# Reading a nanobody interface with a Cereibacter chemotaxis protein

A glutamate sits on a helix of our target, with one arginine beside it and another a turn away, so any side chain that approaches meets both kinds of charge. The target is a chemotaxis protein from Cereibacter, possibly a single domain of it, and the binder is a nanobody. All structures and binding effects here are computed, and none is measured.

Target sequence: MSGPQTTPLRVVLERLAVQLDRLAAMSGEIEEAVGHDIAAAGGRLGGGEILQSLDDLVQSLAGLTAYVGRLGQDMGMEPMVNIHDAVAAVRQRSLATALAGQECERVESGSADFF

Starting nanobody: QVQLQESGGGLVQAGGSLRLSCAVSGSGLNIIGVDWYRQAPGKQRELVASLMIGDVTKYADSVKGRFTITRDNAKNTVYLQMNSLKPEDTAVYYCHAKAIPREGDDGEYHYWGQGTQVTVSS

A model of the two together, with the target as the first chain:
Amino acid sequence: MSGPQTTPLRVVLERLAVQLDRLAAMSGEIEEAVGHDIAAAGGRLGGGEILQSLDDLVQSLAGLTAYVGRLGQDMGMEPMVNIHDAVAAVRQRSLATALAGQECERVESGSADFF
Amino acid sequence: QVQLQESGGGLVQAGGSLRLSCAVSGSGLNIIGVDWYRQAPGKQRELVASLMIGDVTKYADSVKGRFTITRDNAKNTVYLQMNSLKPEDTAVYYCHAKAIPREGDDGEYHYWGQGTQVTVSS
Repeated sequence: MSGPQTTPLRVVLERLAVQLDRLAAMSGEIEEAVGHDIAAAGGRLGGGEILQSLDDLVQSLAGLTAYVGRLGQDMGMEPMVNIHDAVAAVRQRSLATALAGQECERVESGSADFF
Repeated sequence: QVQLQESGGGLVQAGGSLRLSCAVSGSGLNIIGVDWYRQAPGKQRELVASLMIGDVTKYADSVKGRFTITRDNAKNTVYLQMNSLKPEDTAVYYCHAKAIPREGDDGEYHYWGQGTQVTVSS
């Protein structure tokens, strides 16, 4: 049903979980790169608090992903939600498009996005 | 469409180990979970291990502590590490994926591999 942008709440939550998982993966890559740079500089250069903050971010995103994914999976008959205003509030276009279920395939076709 | 290719099955003695792989390919969908099921002759297919988005895992009671499900995103592959194998683990093991479309409908789609045989001799 495309007219008023009503979407099953399960799908809303599953789309959100996909985005949270992407953010968790990105934050983990940043954490690893920062940790590598600190190690290459011969140990600690005063980056311990930043590394702890990155670890907290990674763990938080992973936790949110699991929480939201679980909510979407545990739903039986799902309510419908109008997502128009929620999507419009998202400033980042690529994120808004993905949450609306209008994400075009990447130009490198032939691979499913793995979680 | 998503395709799943299992590998790594074979014959092993009781107490041994095997690692199964499920390579995932396809386009237009986001994978939100990958499971391993098994089916022994004359029995119903049963869930063995589940890996859901957010790295949430679930295991059948009969395999807890012996089997571990993991993923490698760089290779689009999910693994099932099977340790301390018992003759009761003998079965065809199937990979199963749950996916949602990137665009279009609100469907949830399920895909199965062709299966890989695991035989545990006593």

Residues are numbered sequentially along each chain, without an antibody numbering scheme. The glutamate is target Glu14, flanked by Arg10 and Arg15. In the starting model, the binder's CDR1 and CDR3 loops lie against this helix, and CDR2 reaches a second helical stretch around target Ala66 and Gln73. CDR1 and the framework also hold the target's tail, Ala112 to Phe115.

Each variant is built on, and compared with, the best design so far, which we call the template.

## E108D

In our computations, E108D is predicted to leave binding about unchanged. Binder Glu108, in CDR3, forms a salt bridge with target Arg10 while lying near the like charge of Glu14. Aspartate, one carbon shorter, keeps both the attraction and the repulsion. Elsewhere, binder Lys98 gains a salt bridge to target Glu14, and binder Glu103 leaves target Gln102. The template stays.

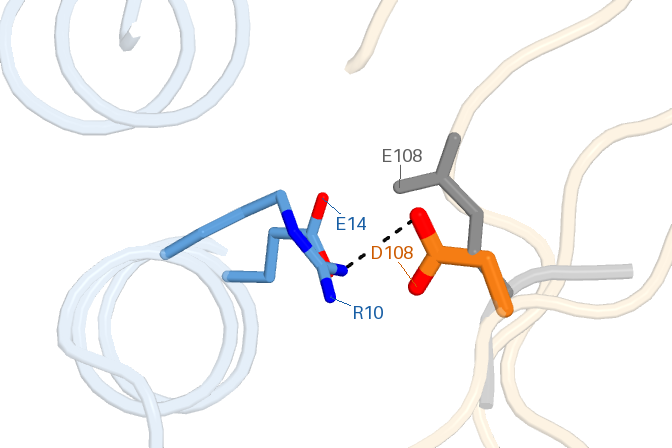
E108D beside target Arg10 and Glu14, with the old side chain gray, the new one orange and target residues blue. Throughout, dashed lines are the polar contacts of just the one model drawn; only those that persist from model to model count as bonds in the text.

## R102E

R102E falls in the class predicted to reduce affinity. Binder Arg102, in CDR3, pairs with target Asp113 and makes a backbone hydrogen bond to target Glu103, though it lies near target Arg22. The variant has no reliable pose to inspect. Plausibly, reversing the charge turns attraction to Asp113 into repulsion. We discard it.

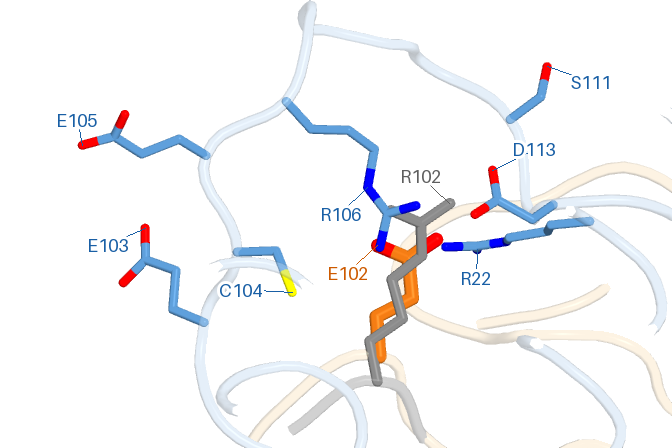
R102E with target Arg22, Glu103 and Asp113.

## G54R and D106N

As I read the prediction, G54R with D106N is a loss for binding. Binder Gly54, in CDR2, only grazes target Asp21, Thr65 and Ala66, while Asp106, in CDR3, rests on target Pro8 and pairs with Arg15. No dependable pose emerges. Arginine may crowd the first site, and asparagine removes a charge from the second, but this variant cannot separate the two. Neither is kept.

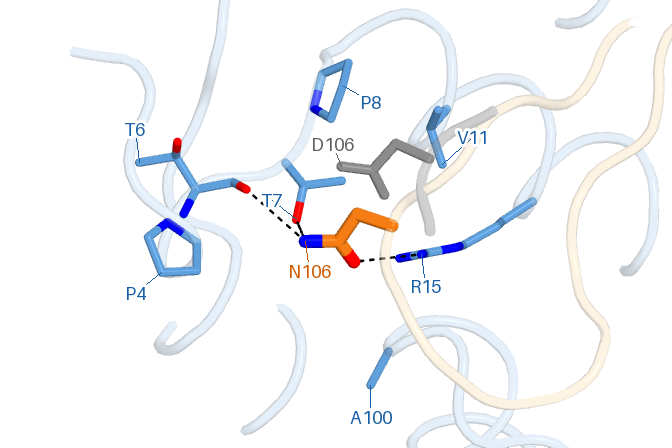
D106N with target Pro8, Val11 and Arg15.

## N30Q

The predicted outcome of N30Q is no real change in binding. Binder Asn30, in CDR1, lies against target Val18 and hydrogen-bonds to Arg22. The longer glutamine does both and also reaches the backbone of target Asp113 and Phe114, while binder Val78 meets Phe115. Extra contacts need not improve a design, and we retain Asn30.

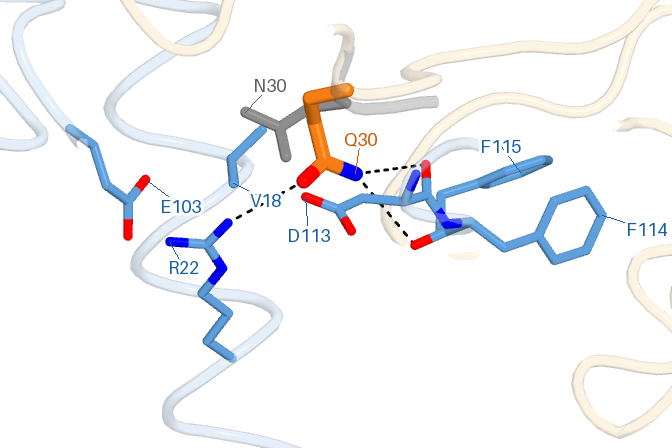
N30Q with target Val18, Arg22, Asp113 and Phe114.

## I31N

When you put I31N into the binder, predicted affinity falls sharply. Binder Ile31, in CDR1, nestles against target Ala112 and Phe115, and its backbone bonds to that of Asp113. The variant cannot be placed with confidence. A polar amide is probably a poor replacement in these nonpolar surroundings, so isoleucine stays.

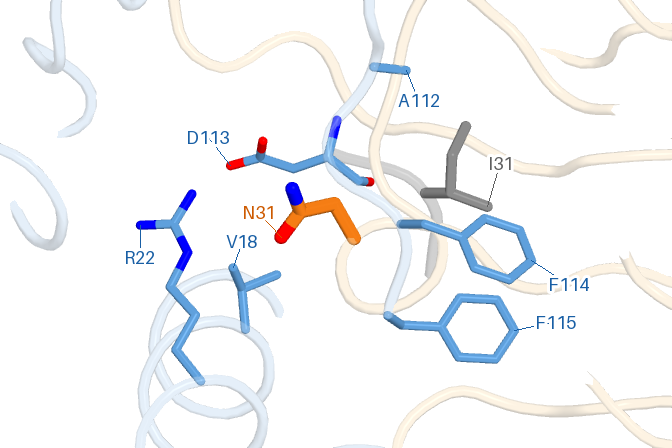
I31N, laid onto the template's pose, with target Ala112, Asp113 and Phe115.

## V56N

Our calculations predict that V56N strengthens binding. Binder Val56, in CDR2, simply rests on target Ala66. Asparagine keeps that contact, adds a hydrogen bond to the Ala66 backbone and leans on target Arg70. The likely advantage is a side chain of similar size that can also satisfy a polar group. This variant becomes the template.

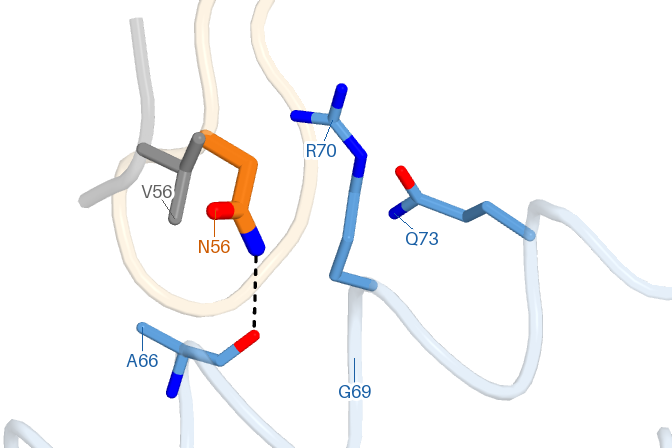
V56N with target Ala66 and Arg70.

## E108N

E108N is classed as strongly affinity-reducing in the prediction. Binder Glu108 lies along target Arg10 and forms a salt bridge with it, and with asparagine no trustworthy pose is found. Aspartate, of nearly the same shape, is tolerated, which suggests that a short side chain here depends on its charge to hold Arg10. The template is unchanged.

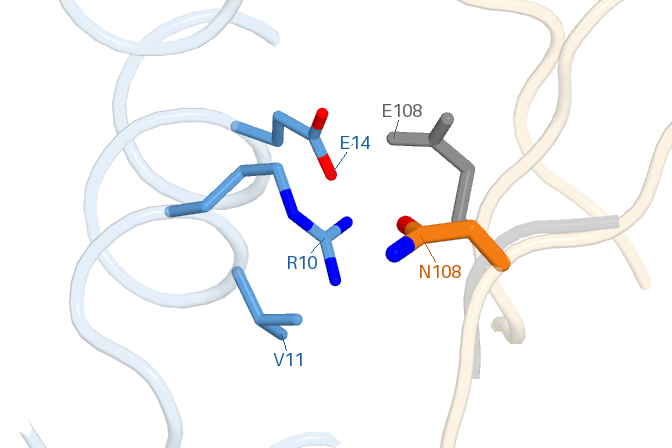
E108N, laid onto the template's pose, with target Arg10, Val11 and Glu14.

## L29Y and G54H

The way I see the calculation, L29Y with G54H is a heavy loss for binding. Binder Leu29, in CDR1, meets target Asp113 backbone to backbone, and Gly54 just brushes target Thr65 and Ala66. The pair yields no convincing pose. Either ring could disturb its loop. Both variants that enlarge Gly54 fare badly, but each carries a second substitution, so suspicion is all we have. We drop both changes.

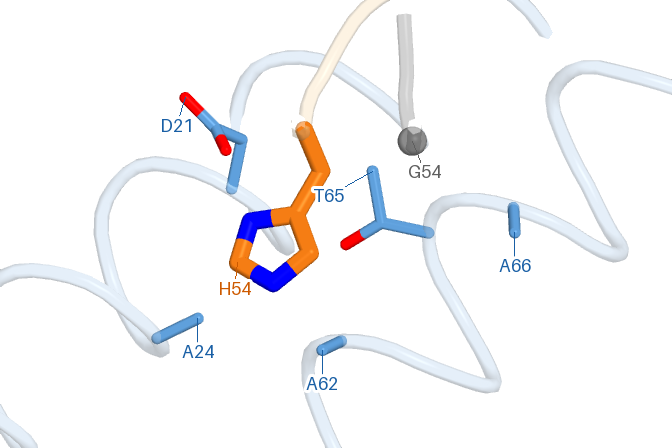
G54H with target Asp21, Thr65 and Ala66.

## M52Y

The computed outcome of M52Y is a gain in binding. Binder Met52, in CDR2, touches target Gln73. Tyrosine keeps that contact, lays its ring against Gly69 and hydrogen-bonds to Glu14. Glycine leaves room for a flat ring, and the hydroxyl can reach the other helix, which may explain the gain.

Nearby, binder Ser50 now bonds to target Gln73, and Thr57 and Lys58 engage target Arg70, although binder Asp106 leaves target Pro8. Tyr52 joins Asn56 in the template.

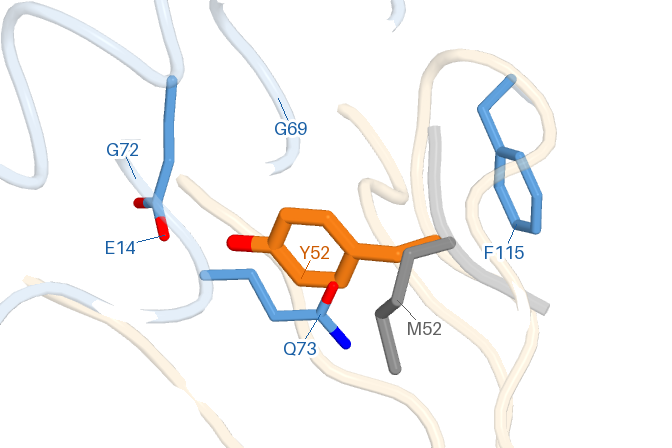
M52Y with target Glu14, Gly69 and Gln73.

## E103D and D106N

When you put E103D and D106N into CDR3, predicted affinity holds. Binder Glu103 rests on target Gln102, whereas the shorter aspartate hardly reaches that loop. Binder Asp106 contacts target Thr7 and pairs with Arg15; asparagine keeps a hydrogen bond to Arg15 and meets Pro8 and the Thr6 backbone.

The charge at binder position 106 thus looks dispensable here, which casts more suspicion on G54R in the earlier pair. We keep the template.

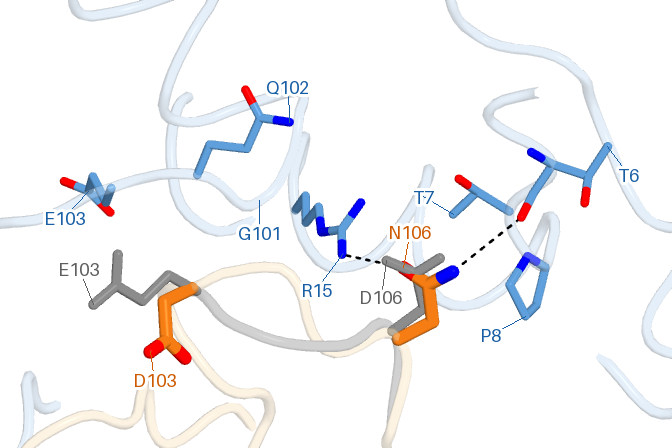
D106N and E103D with target Thr6, Pro8, Arg15 and Gln102.

## N56R and D106S

In the modelling, N56R with D106S is predicted to weaken binding greatly. Binder Asn56 loses its amide beside target Ala66 and Arg70, binder Asp106 loses its acid beside target Arg15, and no credible pose remains. Arginine could be repelled by Arg70, or serine could be too short to reach Arg15. Neither effect is isolated, and neither change is adopted.

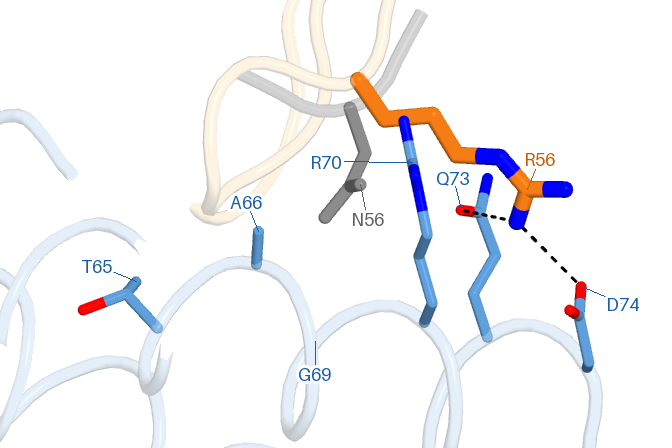
N56R with target Ala66, Arg70 and Gln73.

## N30D

N30D comes out as affinity-neutral in the prediction. Binder Asp30 still touches target Val18, and the hydrogen bond to Arg22 becomes a salt bridge. However, the new charge also lies near target Glu103, so attraction and repulsion may cancel. The template stands.

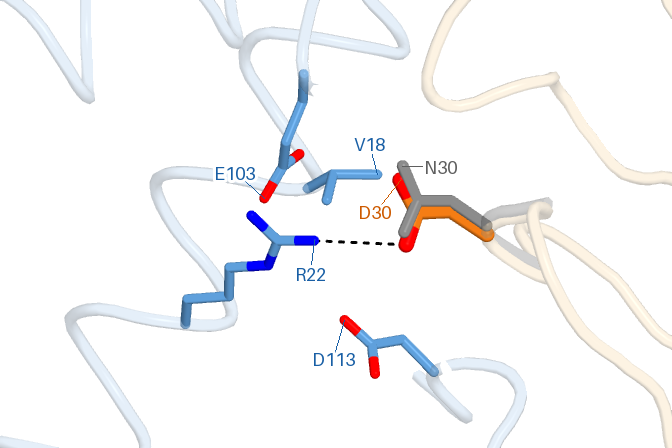
N30D with target Val18, Arg22 and Glu103.

## E103D

To my eye, E103D alone is a predicted non-event for binding. The shortened binder side chain again slips off target Gln102, while binder Gly104 gains a backbone hydrogen bond to target Gly101. The length of this acid seems to matter little, and we leave it as glutamate.

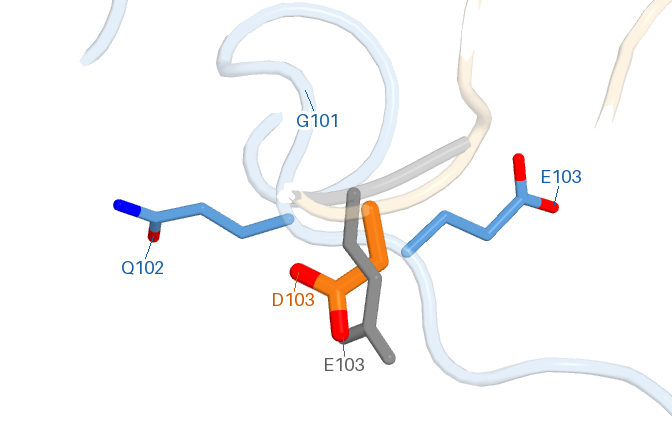
E103D with target Gly101, Gln102 and Glu103.

## G33E, R102Y and E108Y

The predicted result of G33E, R102Y and E108Y together is a gain in binding. Binder position 33, in CDR1, only skims target Phe115 before and after. Binder Tyr102 gives up arginine's salt bridge to target Asp113 and its closeness to Arg22, and lies along target Gly101 to Glu103. Binder Tyr108 replaces the salt bridge to target Arg10 with hydrogen bonds to both Arg10 and Glu14, and rests against Glu14.

A hydroxyl can donate and accept, and tyrosine has reach that asparagine lacks, so it plausibly suits this mixed pair of charges. Still, no single substitution can claim the gain, and other contacts shift too. Binder Asn56 trades its bond to target Ala66 for one to Gln73, binder Arg71 regains a salt bridge to target Asp21, and binder Ile31 loses its backbone bond to target Asp113. All three substitutions enter the template.

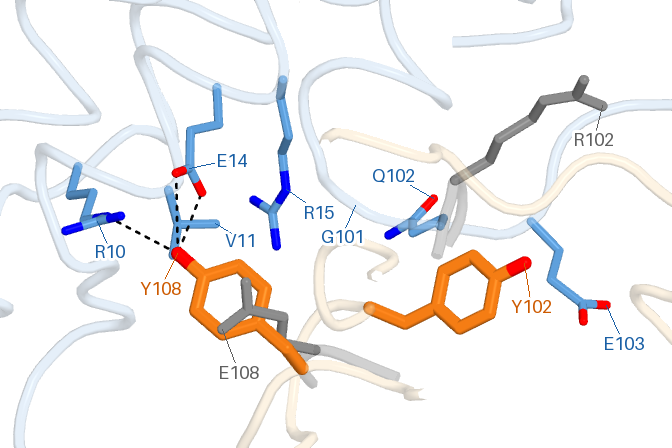
R102Y and E108Y, with the old binder laid onto the new pose, beside target Arg10, Glu14 and Gly101 to Glu103.

## I53Y

When you introduce I53Y, computed affinity drops steeply. Binder Ile53, in CDR2, fits among target Ala17, Val18, Asp21, Thr65 and Phe115. With tyrosine there is no reliable pose, probably because the long, rigid ring overfills a space that suits a compact branched side chain. We keep Ile53.

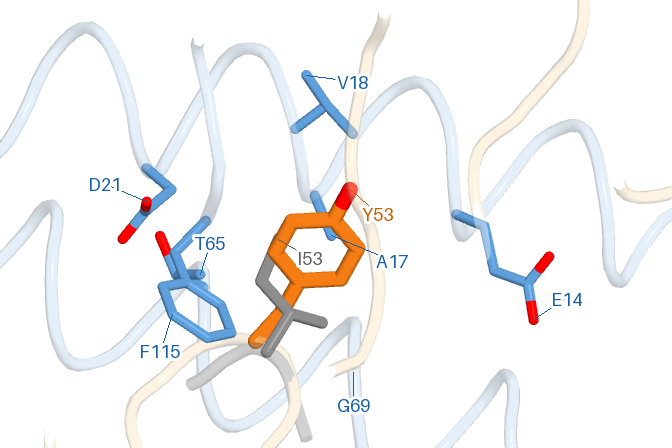
I53Y with target Ala17, Val18, Asp21, Thr65 and Phe115.

## G26T and N30D

Our computations predict that G26T with N30D strengthens binding. Binder position 26, in CDR1, has no stable target contact as either residue, and position 30 touches target Val18 as either. Binder Asn76 leaves target Phe114, and binder Tyr102 leaves target Gly101. These contacts do not explain the gain. N30D alone is neutral on an earlier template, but that does not establish G26T as the cause. Both are carried forward.

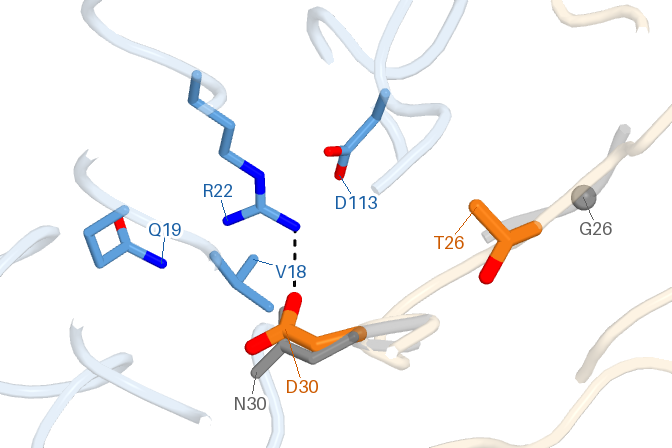
N30D and G26T with target Val18, Arg22 and Asp113.

## D30W and N56W

D30W with N56W is classed as strongly affinity-reducing by the calculation. Binder Asp30 sits against target Val18, and Asn56 hydrogen-bonds to target Arg70 and Gln73. With two tryptophans, the binder cannot be positioned with confidence. Crowding at either site, or loss of the Asn56 bonds, could be responsible. The template stays.

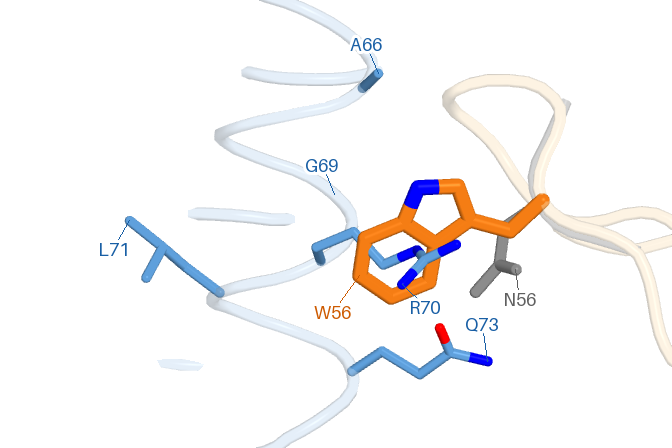
N56W, laid onto the template's pose, with target Ala66, Arg70 and Gln73.

## The resulting design and what the target asks of a binder

The best design carries G26T, N30D, G33E, M52Y, V56N, R102Y and E108Y. It is predicted to bind far better than the starting nanobody, with a confidently modelled interface.

Final nanobody: QVQLQESGGGLVQAGGSLRLSCAVSTSGLDIIEVDWYRQAPGKQRELVASLYIGDNTKYADSVKGRFTITRDNAKNTVYLQMNSLKPEDTAVYYCHAKAIPYEGDDGYYHYWGQGTQVTVSS

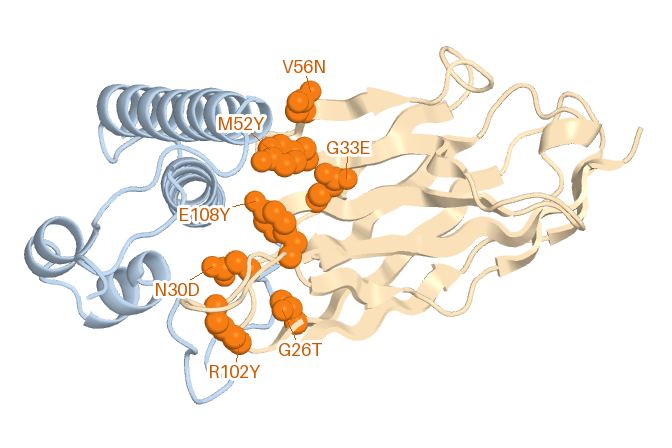
The final complex, with the target pale blue, the binder pale orange and side chains that differ from the start as orange spheres.

The predictions favor a binder that surrounds target Glu14 with uncharged side chains. Binder Tyr52 and Tyr108 offer it hydrogen bonds, Tyr108 also serves target Arg10, and binder Ile32 and Ile100 supply nonpolar contact. On the second helical stretch, they favor the Tyr52 ring over target Gly69 and a small amide at binder position 56 for target Arg70 and Gln73. These two choices have the clearest support, since each improves the design on its own.

Around target Ala17 and Val18, the models prefer compact Ile53, with binder Arg71 pairing with target Asp21 and a modest polar residue at binder position 30. Binder Tyr102 and Glu103 cover the target loop from Gly101 to Glu103. The target's tail no longer features among the main contacts.

The predictions argue against asparagine at binder positions 31 and 108, glutamate at 102 and tyrosine at 53. Bulky residues at binder positions 29, 30, 54 and 56, and serine at 106, also call for caution, though that evidence comes only from paired substitutions.